Student: The target site has a leucine on a helix, surrounded by aspartates. It belongs to a GNAT acetyltransferase domain-containing protein from Salinicoccus.

The target sequence is MLEKLDETDFDEIFKILEEAFPPSERRTKSDQRKLMELEEYTVFGLKESGDLIGIVAEWEGPEYRFVEHFAVDEAYRGNGTGSKLLDDYNGLSGKPVVLEVEPPENDIQKKRIRFYKRNDYHLTEYSYVQPTINADIKGVPLVLMTYPDQLTDDRFLSIKDWLFSTVYNKEKMIK

The starting 64-residue minibinder is MDEFEGYELSEEVKEFIEYLRELDKKEELTEEEYETIMDFFRKNHKEFPPPLKKLVIRVDNKYQ

Predicted structure:
């Protein structure tokens, strides 16, 4: 069962983020801690015998849930843990899900996309360059994937507008 | 053939199309240009014909 994590879980959350994502794909520790205070940002966790083994970091938008980070602790990978985590997350509400992936240019990127496709996510035709979330690191090209349905032009523009004004707006988070 | 032929467009939308066509010639947009596009989109997108939505996406993606 997924549970909503809080500040007491922060060290475990950040450990998973550091292991799973390079600095260009995650926030600084200070910024990540500040996110925990926002109403629209939630980290859901899967625990096994008291250990946090997987997380879904979500921004809840008006029409979509945006998954900023999805990761399973390396020691607990296998046996369908990732698919169970994703399936449990998808079922928390009827609101559709959107996430970003790098274009499938290397084996890691291709494997990540195949994982989401096996779980009924759609790779869309919509892309953009990620705004910088760490001031010292250039943004990368990203493609959207959505669940349970494919994305349309109007919805893409609305989602991108919301992401750029909320998720990628450092001034809003600092204040 | 003009991709907007056959659509009934307000004068405001026609002006927006001309603005987008000028921005489409550029490699990158300024923040002000981006916000101008998105302000108009938020207010008016339900009346946009499909080719205008495609033009907005192409121009909008020049911001960064």
């Amino acid at each position: 069962m997924l549970e909503k994590l809080d500040e007491t879980d922060f060290d475990e959350i950040f450990k998973i983020l550091e292991e799973a994502f390079p600095p260009s794909e995650r926030r600084t520790k200070s910024d990540q801690r500040k996110l925990m205070e926002l109403e629209e940002y939630t980290v859901f966790g899967l625990k096994e015998s008291g250990d946090l083994i997987g997380i879904v970091a979500e921004w809840e938008g008006p029409e979509y849930r945006f998954v900023e980070h999805f990761a399973v602790d390396e020691a607990y990978r296998g046996n369908g843990t990732g698919s169970k985590l994703l399936d449990d997350y998808n079922g928390l509400s009827g609101k559709p899900v959107v996430l970003e992936v790098e274009p499938p240019e290397n084996d890691i990127q291709k494997k990540r996309i195949r994982f989401y496709k096996r779980n009924d996510y759609h790779l869309t035709e919509y892309s953009y360059v990620q705004p910088t979330i760490n001031a010292d690191i250039k943004g990368v090209p990203l493609v959207l994937m959505t669940y349970p349905d494919q994305l349309t032009d109007d919805r893409f523009l609305s989602i991108k507008d919301w992401l750029f004004s909320t998720v990628y707006n450092k001034e809003k988070m600092i204040k | 053939m003009d991709e907007f032929e056959g659509y009934e467009l307000s004068e405001e939308v026609k002006e927006f199309i001309e603005y987008l066509r000028e921005l489409d010639k550029k490699e990158e947009l300024t923040e002000e240009e981006y916000e101008t596009i998105m302000d108009f989109f938020r207010k008016n997108h339900k009346e946009f014909p499909p080719p205008l939505k495609k033009l907005v996406i192409r121009v909008d993606n020049k911001y960064q």

How do they meet?

Tutor: All structures and outcomes here are computed, not measured, and may be mistaken. That leucine, target Leu157, meets Phe41 on the binder's second helix and Val56, Ile57 and Asp60 on its third. Binder Arg42, Lys53 and Lys54 form salt bridges to the target's aspartates.

Student: In what direction, if any, would the binder mutation Val56Lys move predicted binding?

Tutor: Sharply downward. Valine rests against target Leu157, whereas the lysine design has no reliable placement. A charge probably suits that greasy contact poorly.

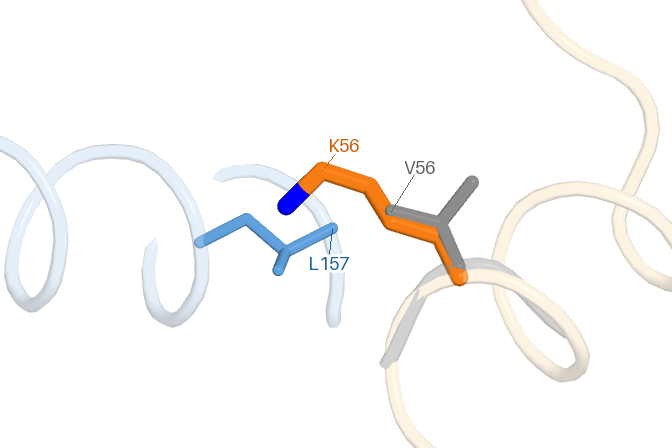
Val56Lys overlaid on the earlier pose near Leu157, with the old side chain gray, the new one orange and target residues blue. Here and below, any dashes link polar atoms that lie close in one sampled model; the discussion ignores those that don't recur across predictions.

Student: Is His45Thr, in the second helix, a predicted improvement on the parent sequence?

Tutor: No, roughly equal. Both side chains only graze target Asp154, though binder Asp60 loses its contact with Leu157. The parent stays.

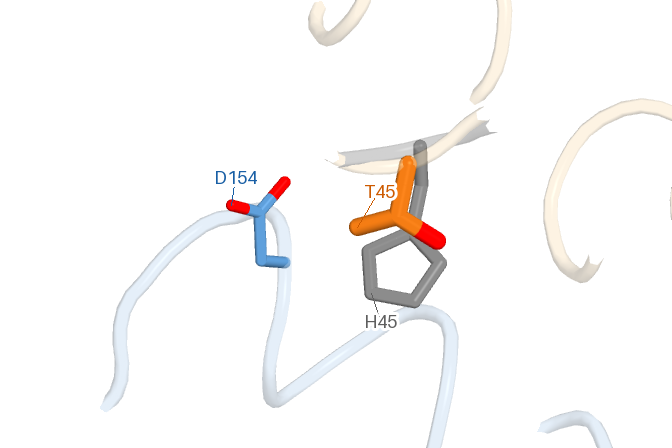
His45Thr beside target Asp154.

Student: Is His45Arg/Asp60Tyr/Asn61Ser expected to bind worse?

Tutor: Yes, worse, with an uncertain pose. In the parent, Asp60 pairs with target Lys160, while Asn61, in the third helix, hydrogen-bonds to Lys160 and the backbone of target Ser127. Disturbing these may cost something, but the mutations' effects cannot be separated.

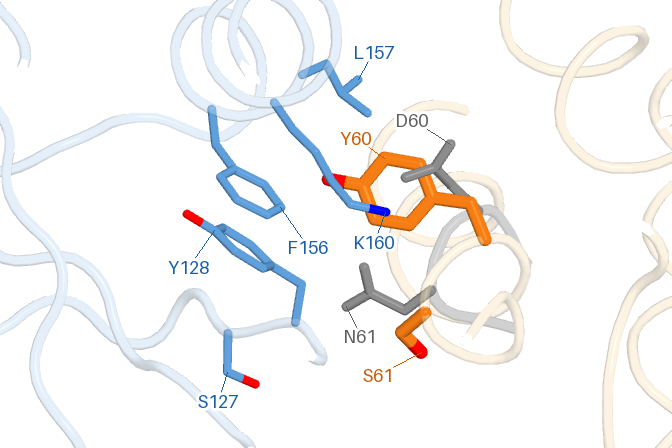
Asp60Tyr/Asn61Ser near target Ser127, Leu157 and Lys160.

Student: Will the target be bound less tightly after Asn61Met alone?

Tutor: Yes, less tightly in the prediction, and no dependable pose emerges. Methionine lacks the amide that makes asparagine's hydrogen bonds, which may be part of the reason.

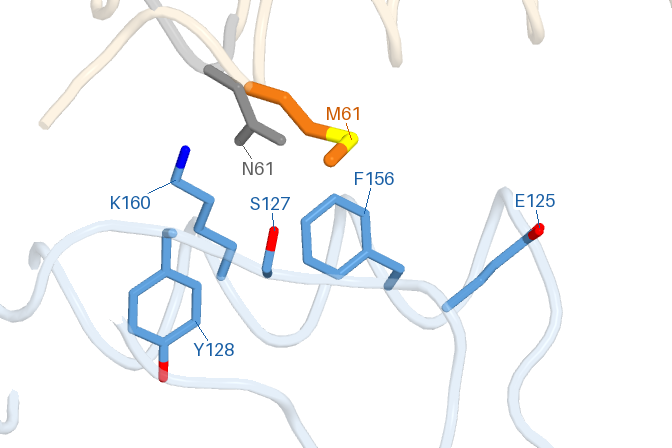
Asn61Met near target Ser127, Phe156 and Lys160.

Student: Could Tyr34Asn/Arg42Asn/Asp60Trp weaken the interaction?

Tutor: Yes, it is predicted to. Tyr34, in the second helix, only brushes the target, but Arg42 and Asp60 form salt bridges with target Asp161 and Lys160. Neutral replacements cannot, though the unsettled pose leaves the cause open.

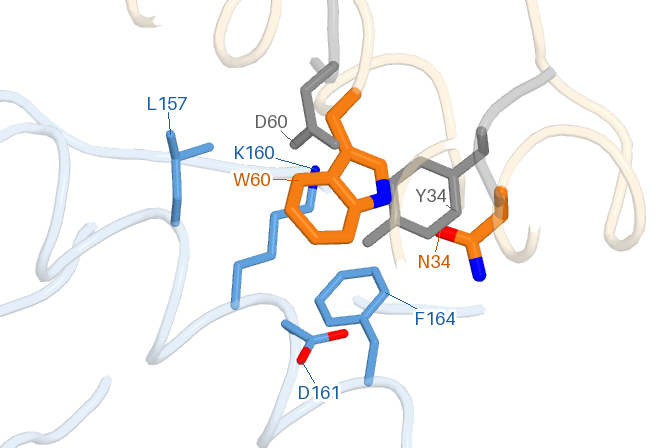
Asp60Trp/Tyr34Asn near target Lys160, Asp161 and Phe164.

Student: Is Phe41Trp a poorer predicted binder than the parent sequence?

Tutor: No, a far better one. Phenylalanine touches just Leu157. Tryptophan keeps that contact, extends over target Asp154 and Ser158, and hydrogen-bonds to Asp154. A broader ring with an NH donor seems to suit this partly greasy, partly acidic surface. This design becomes the parent.

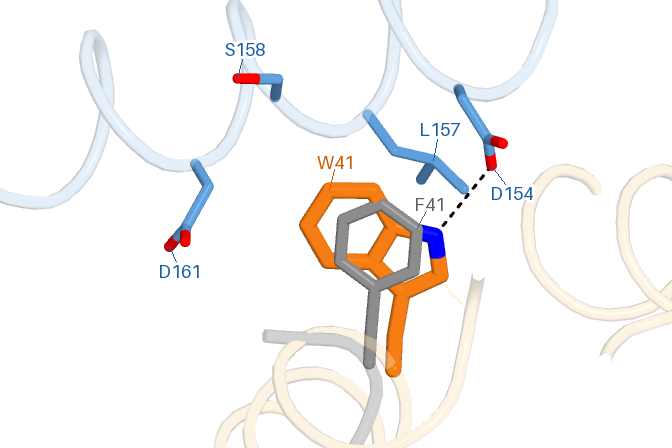
Phe41Trp beside target Asp154, Leu157 and Ser158.

Student: Which way would Lys53Pro/Ile57Met/Tyr63Lys move predicted binding?

Tutor: Steeply downward, with no trustworthy pose. In the parent, Lys53 pairs with target Asp154, Ile57 nestles among target Tyr126, Asp153, Phe156 and Leu157, and Tyr63, in the tail, meets target Phe164. Proline may distort the third helix, but any of these mutations could contribute.

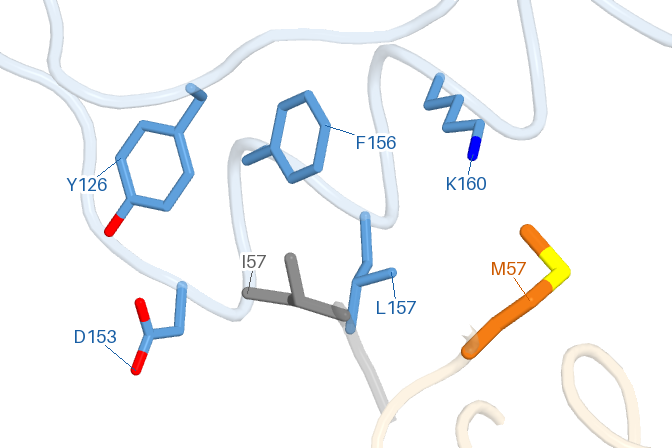
Ile57Met overlaid on the earlier pose near target Tyr126, Phe156 and Leu157.

Student: Is Tyr34Gln/Trp41Tyr/Arg42Ala predicted to improve on the parent?

Tutor: No, it is a big step backward. Tyr41 keeps the Asp154 hydrogen bond and Leu157 contact but leaves Ser158. Gln34 and Ala42 make no lasting contact, so the Asp161 salt bridge goes. Binder Met38 shifts from Asp161 to Leu157, and Tyr63 leaves Phe164. The damage may well be shared.

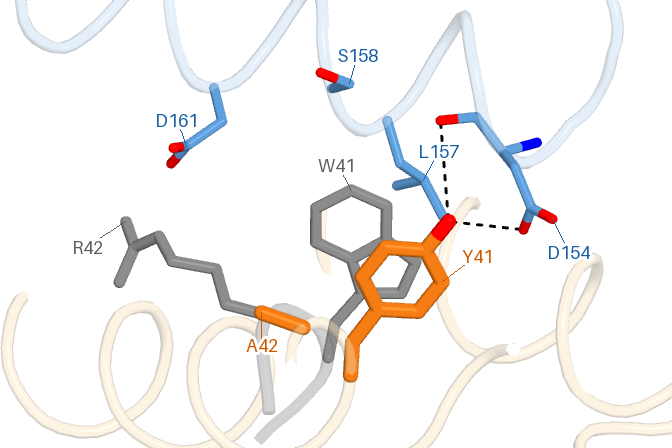
Trp41Tyr/Arg42Ala near target Asp154, Leu157 and Asp161.

Student: Is Met38His, in the second helix, expected to bind worse?

Tutor: Yes, far worse. Histidine touches target Asp161 as methionine does and even adds a hydrogen bond, but binder Trp41 loses its hold on Asp154. The stiffer ring may unsettle its neighbor one turn away.

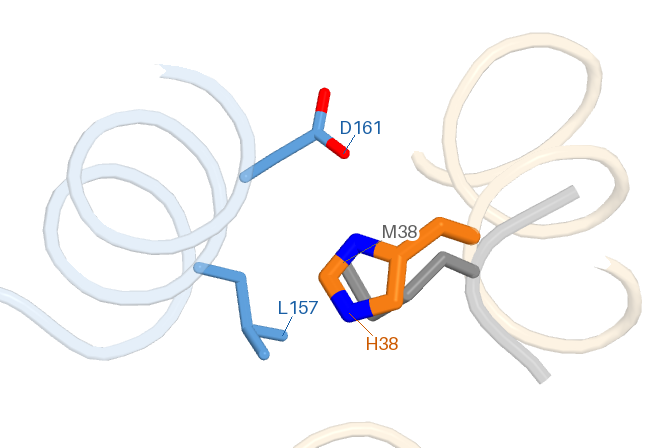
Met38His beside target Leu157 and Asp161.

Student: Will the target be held less tightly after Trp41Phe/Lys53Leu/Asp60Ser?

Tutor: No, more tightly, by prediction. Phe41 again touches only Leu157. Leu53 lies against target Asp153 and Asp154 without lysine's salt bridge. Ser60 keeps a backbone hydrogen bond to Lys160 and swaps the salt bridge for another hydrogen bond. Binder Tyr34 now leans on Phe164, and Arg42 on Asp161.

Since tryptophan beat phenylalanine on its own, the gain presumably comes from Leu53, Ser60 or the combination. This design is the new parent.

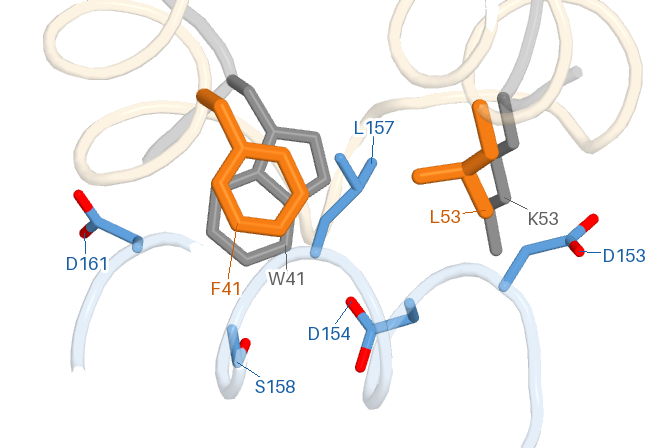
Trp41Phe/Lys53Leu near target Asp153, Asp154 and Leu157.

Student: Could Leu53Lys/Ile57Val/Asn61Asp weaken the interaction?

Tutor: Yes, it likely weakens it greatly, and the model finds no convincing pose. Lysine restores an earlier residue, valine offers less bulk toward target Phe156 and Leu157, and aspartate cannot donate a side-chain hydrogen bond to Ser127's backbone. Which matters most is unresolved.

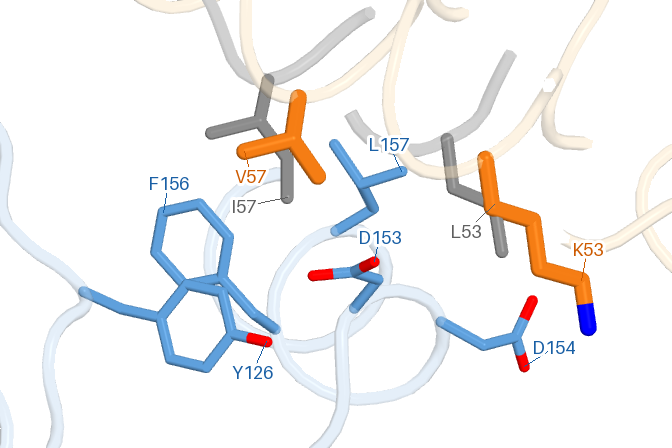
Ile57Val/Leu53Lys near target Asp153, Phe156 and Leu157.

Student: Is Asn61Gln a poorer predicted binder than the parent?

Tutor: Yes, much poorer. Glutamine keeps the hydrogen bonds to Ser127 and Lys160 and adds contact with Phe156. However, binder Tyr34 leaves Phe164, Ile57 leaves Tyr126, and Ser60 loses a hydrogen bond to Lys160. The extra methylene may nudge the binder out of position.

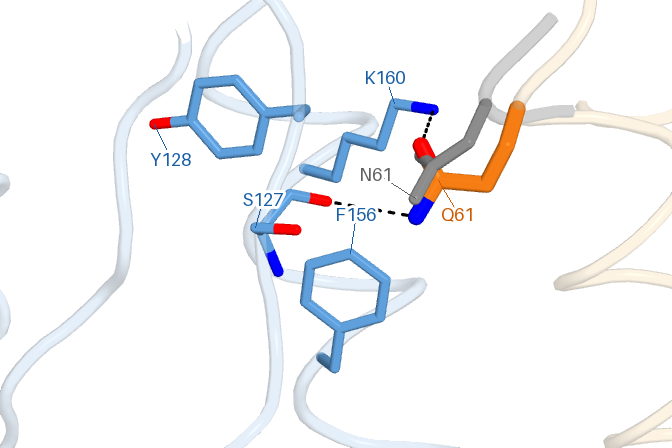
Asn61Gln beside target Ser127, Phe156 and Lys160.

Student: In what direction would Ile57His move predicted binding?

Tutor: Far downward. Histidine still reaches target Tyr126 and Phe156 but loses Asp153 and Leu157. Binder Lys54 also rests less closely on Asp153, and Tyr63 leaves Phe164. A flat, polar ring seems a poor substitute for a branched hydrocarbon here.

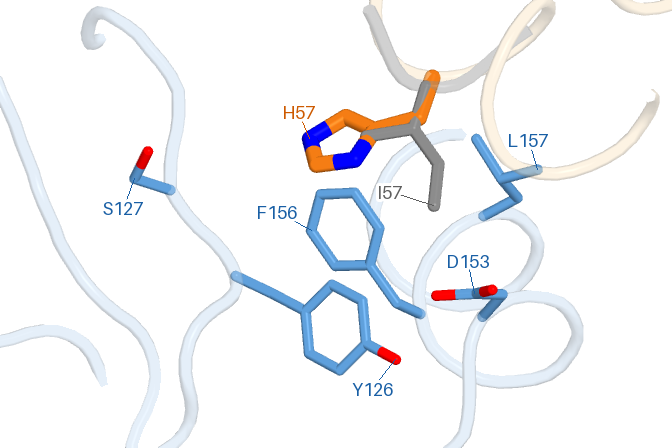
Ile57His among target Tyr126, Asp153, Phe156 and Leu157.

Student: Would Asn61Tyr be a predicted improvement?

Tutor: No, a large step backward. The ring lies against Ser127 and Phe156, but asparagine's hydrogen bonds vanish and binder Ile57 loses Tyr126. Taken with methionine and glutamine, this suggests the position needs both polarity and a short reach.

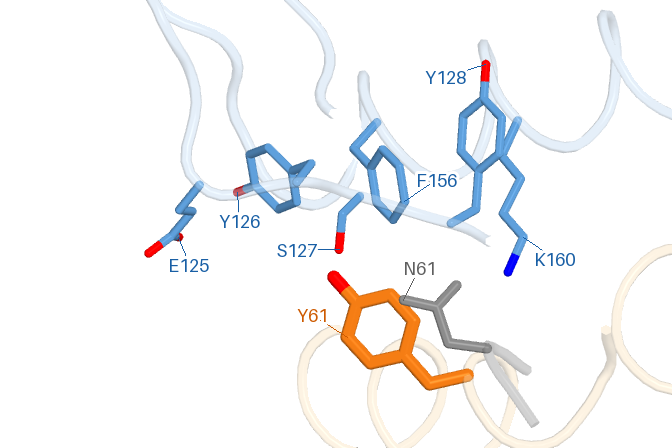
Asn61Tyr near target Ser127, Phe156 and Lys160.

Student: Is Phe41Tyr/Lys54Leu/Tyr63Phe expected to bind worse?

Tutor: Yes, worse. Tyr41 keeps Leu157 and adds hydrogen bonds to Asp154 and Ser158, while binder His45 settles against Asp154. But Leu54 gives up the Asp153 salt bridge, Phe63 no longer holds Phe164, and Arg42 sits less snugly on Asp161. Those losses apparently outweigh the gains.

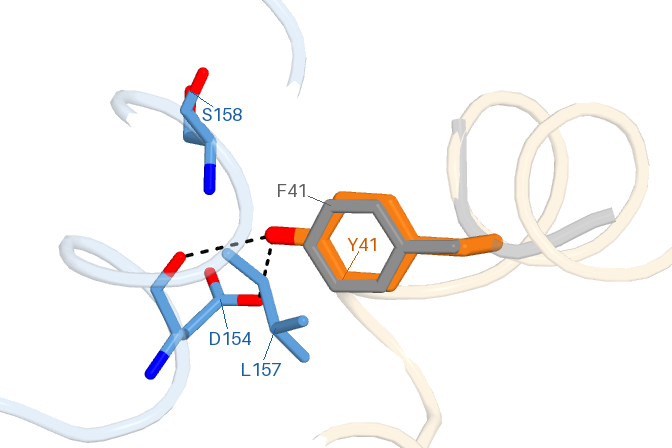
Phe41Tyr beside target Asp154, Leu157 and Ser158.

Student: Will the target be bound less tightly after His45Tyr/Leu53Tyr/Ser60Trp?

Tutor: Yes, far less tightly in the model, with no reliable placement. In the parent, His45 hydrogen-bonds to Asp154, Leu53 covers Asp153 and Asp154, and Ser60 bonds to Lys160. Larger aromatic side chains may crowd these contacts, though none is examined alone.

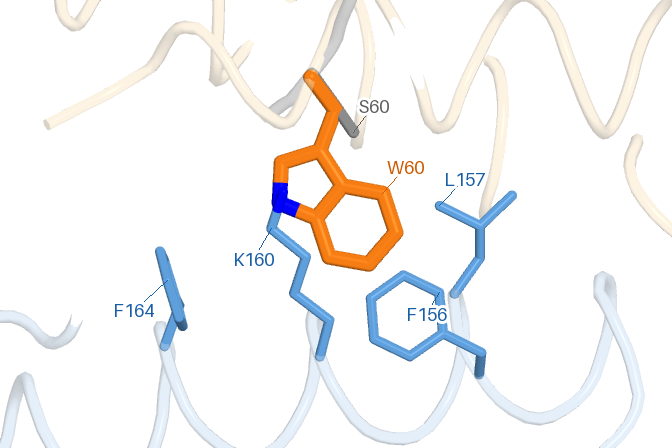
Ser60Trp overlaid on the earlier pose near target Leu157, Lys160 and Phe164.

Student: Which design is best overall?

Tutor: The one differing from the start by Lys53Leu/Asp60Ser. It is predicted to bind far better, and its modelled interface is confident.

Its sequence is MDEFEGYELSEEVKEFIEYLRELDKKEELTEEEYETIMDFFRKNHKEFPPPLLKLVIRVSNKYQ

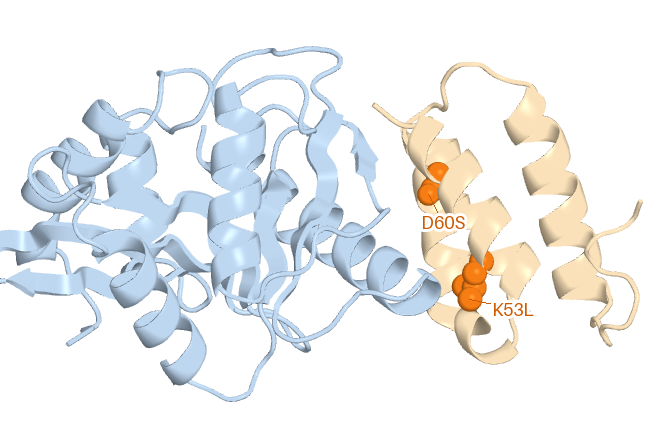
The whole final complex, with the target pale blue, the binder pale orange and side chains that differ from the start as orange spheres.

Student: So what does this target want from a binder?

Tutor: The predictions favor hydrophobic cover for target Leu157: an aromatic ring at binder position 41, with Val56 and Ile57 alongside. Tryptophan at 41 helps the starting design but is untried with Leu53 and Ser60, which are supported only together. Binder Asn61 appears to have the length and polarity for target Ser127 and Lys160.

Around this core, the best design keeps Arg42 and Lys54 opposite target Asp161 and Asp153, Met38 against Asp161, and Tyr34 and Tyr63 against Phe164. The predictions discourage lysine at 56, histidine at 38 or 57, and longer side chains at 61, and every design with a bulky aromatic at 60 fares worse, though always with other mutations. They also caution against adding a hydrogen bond or contact at the expense of those nearby.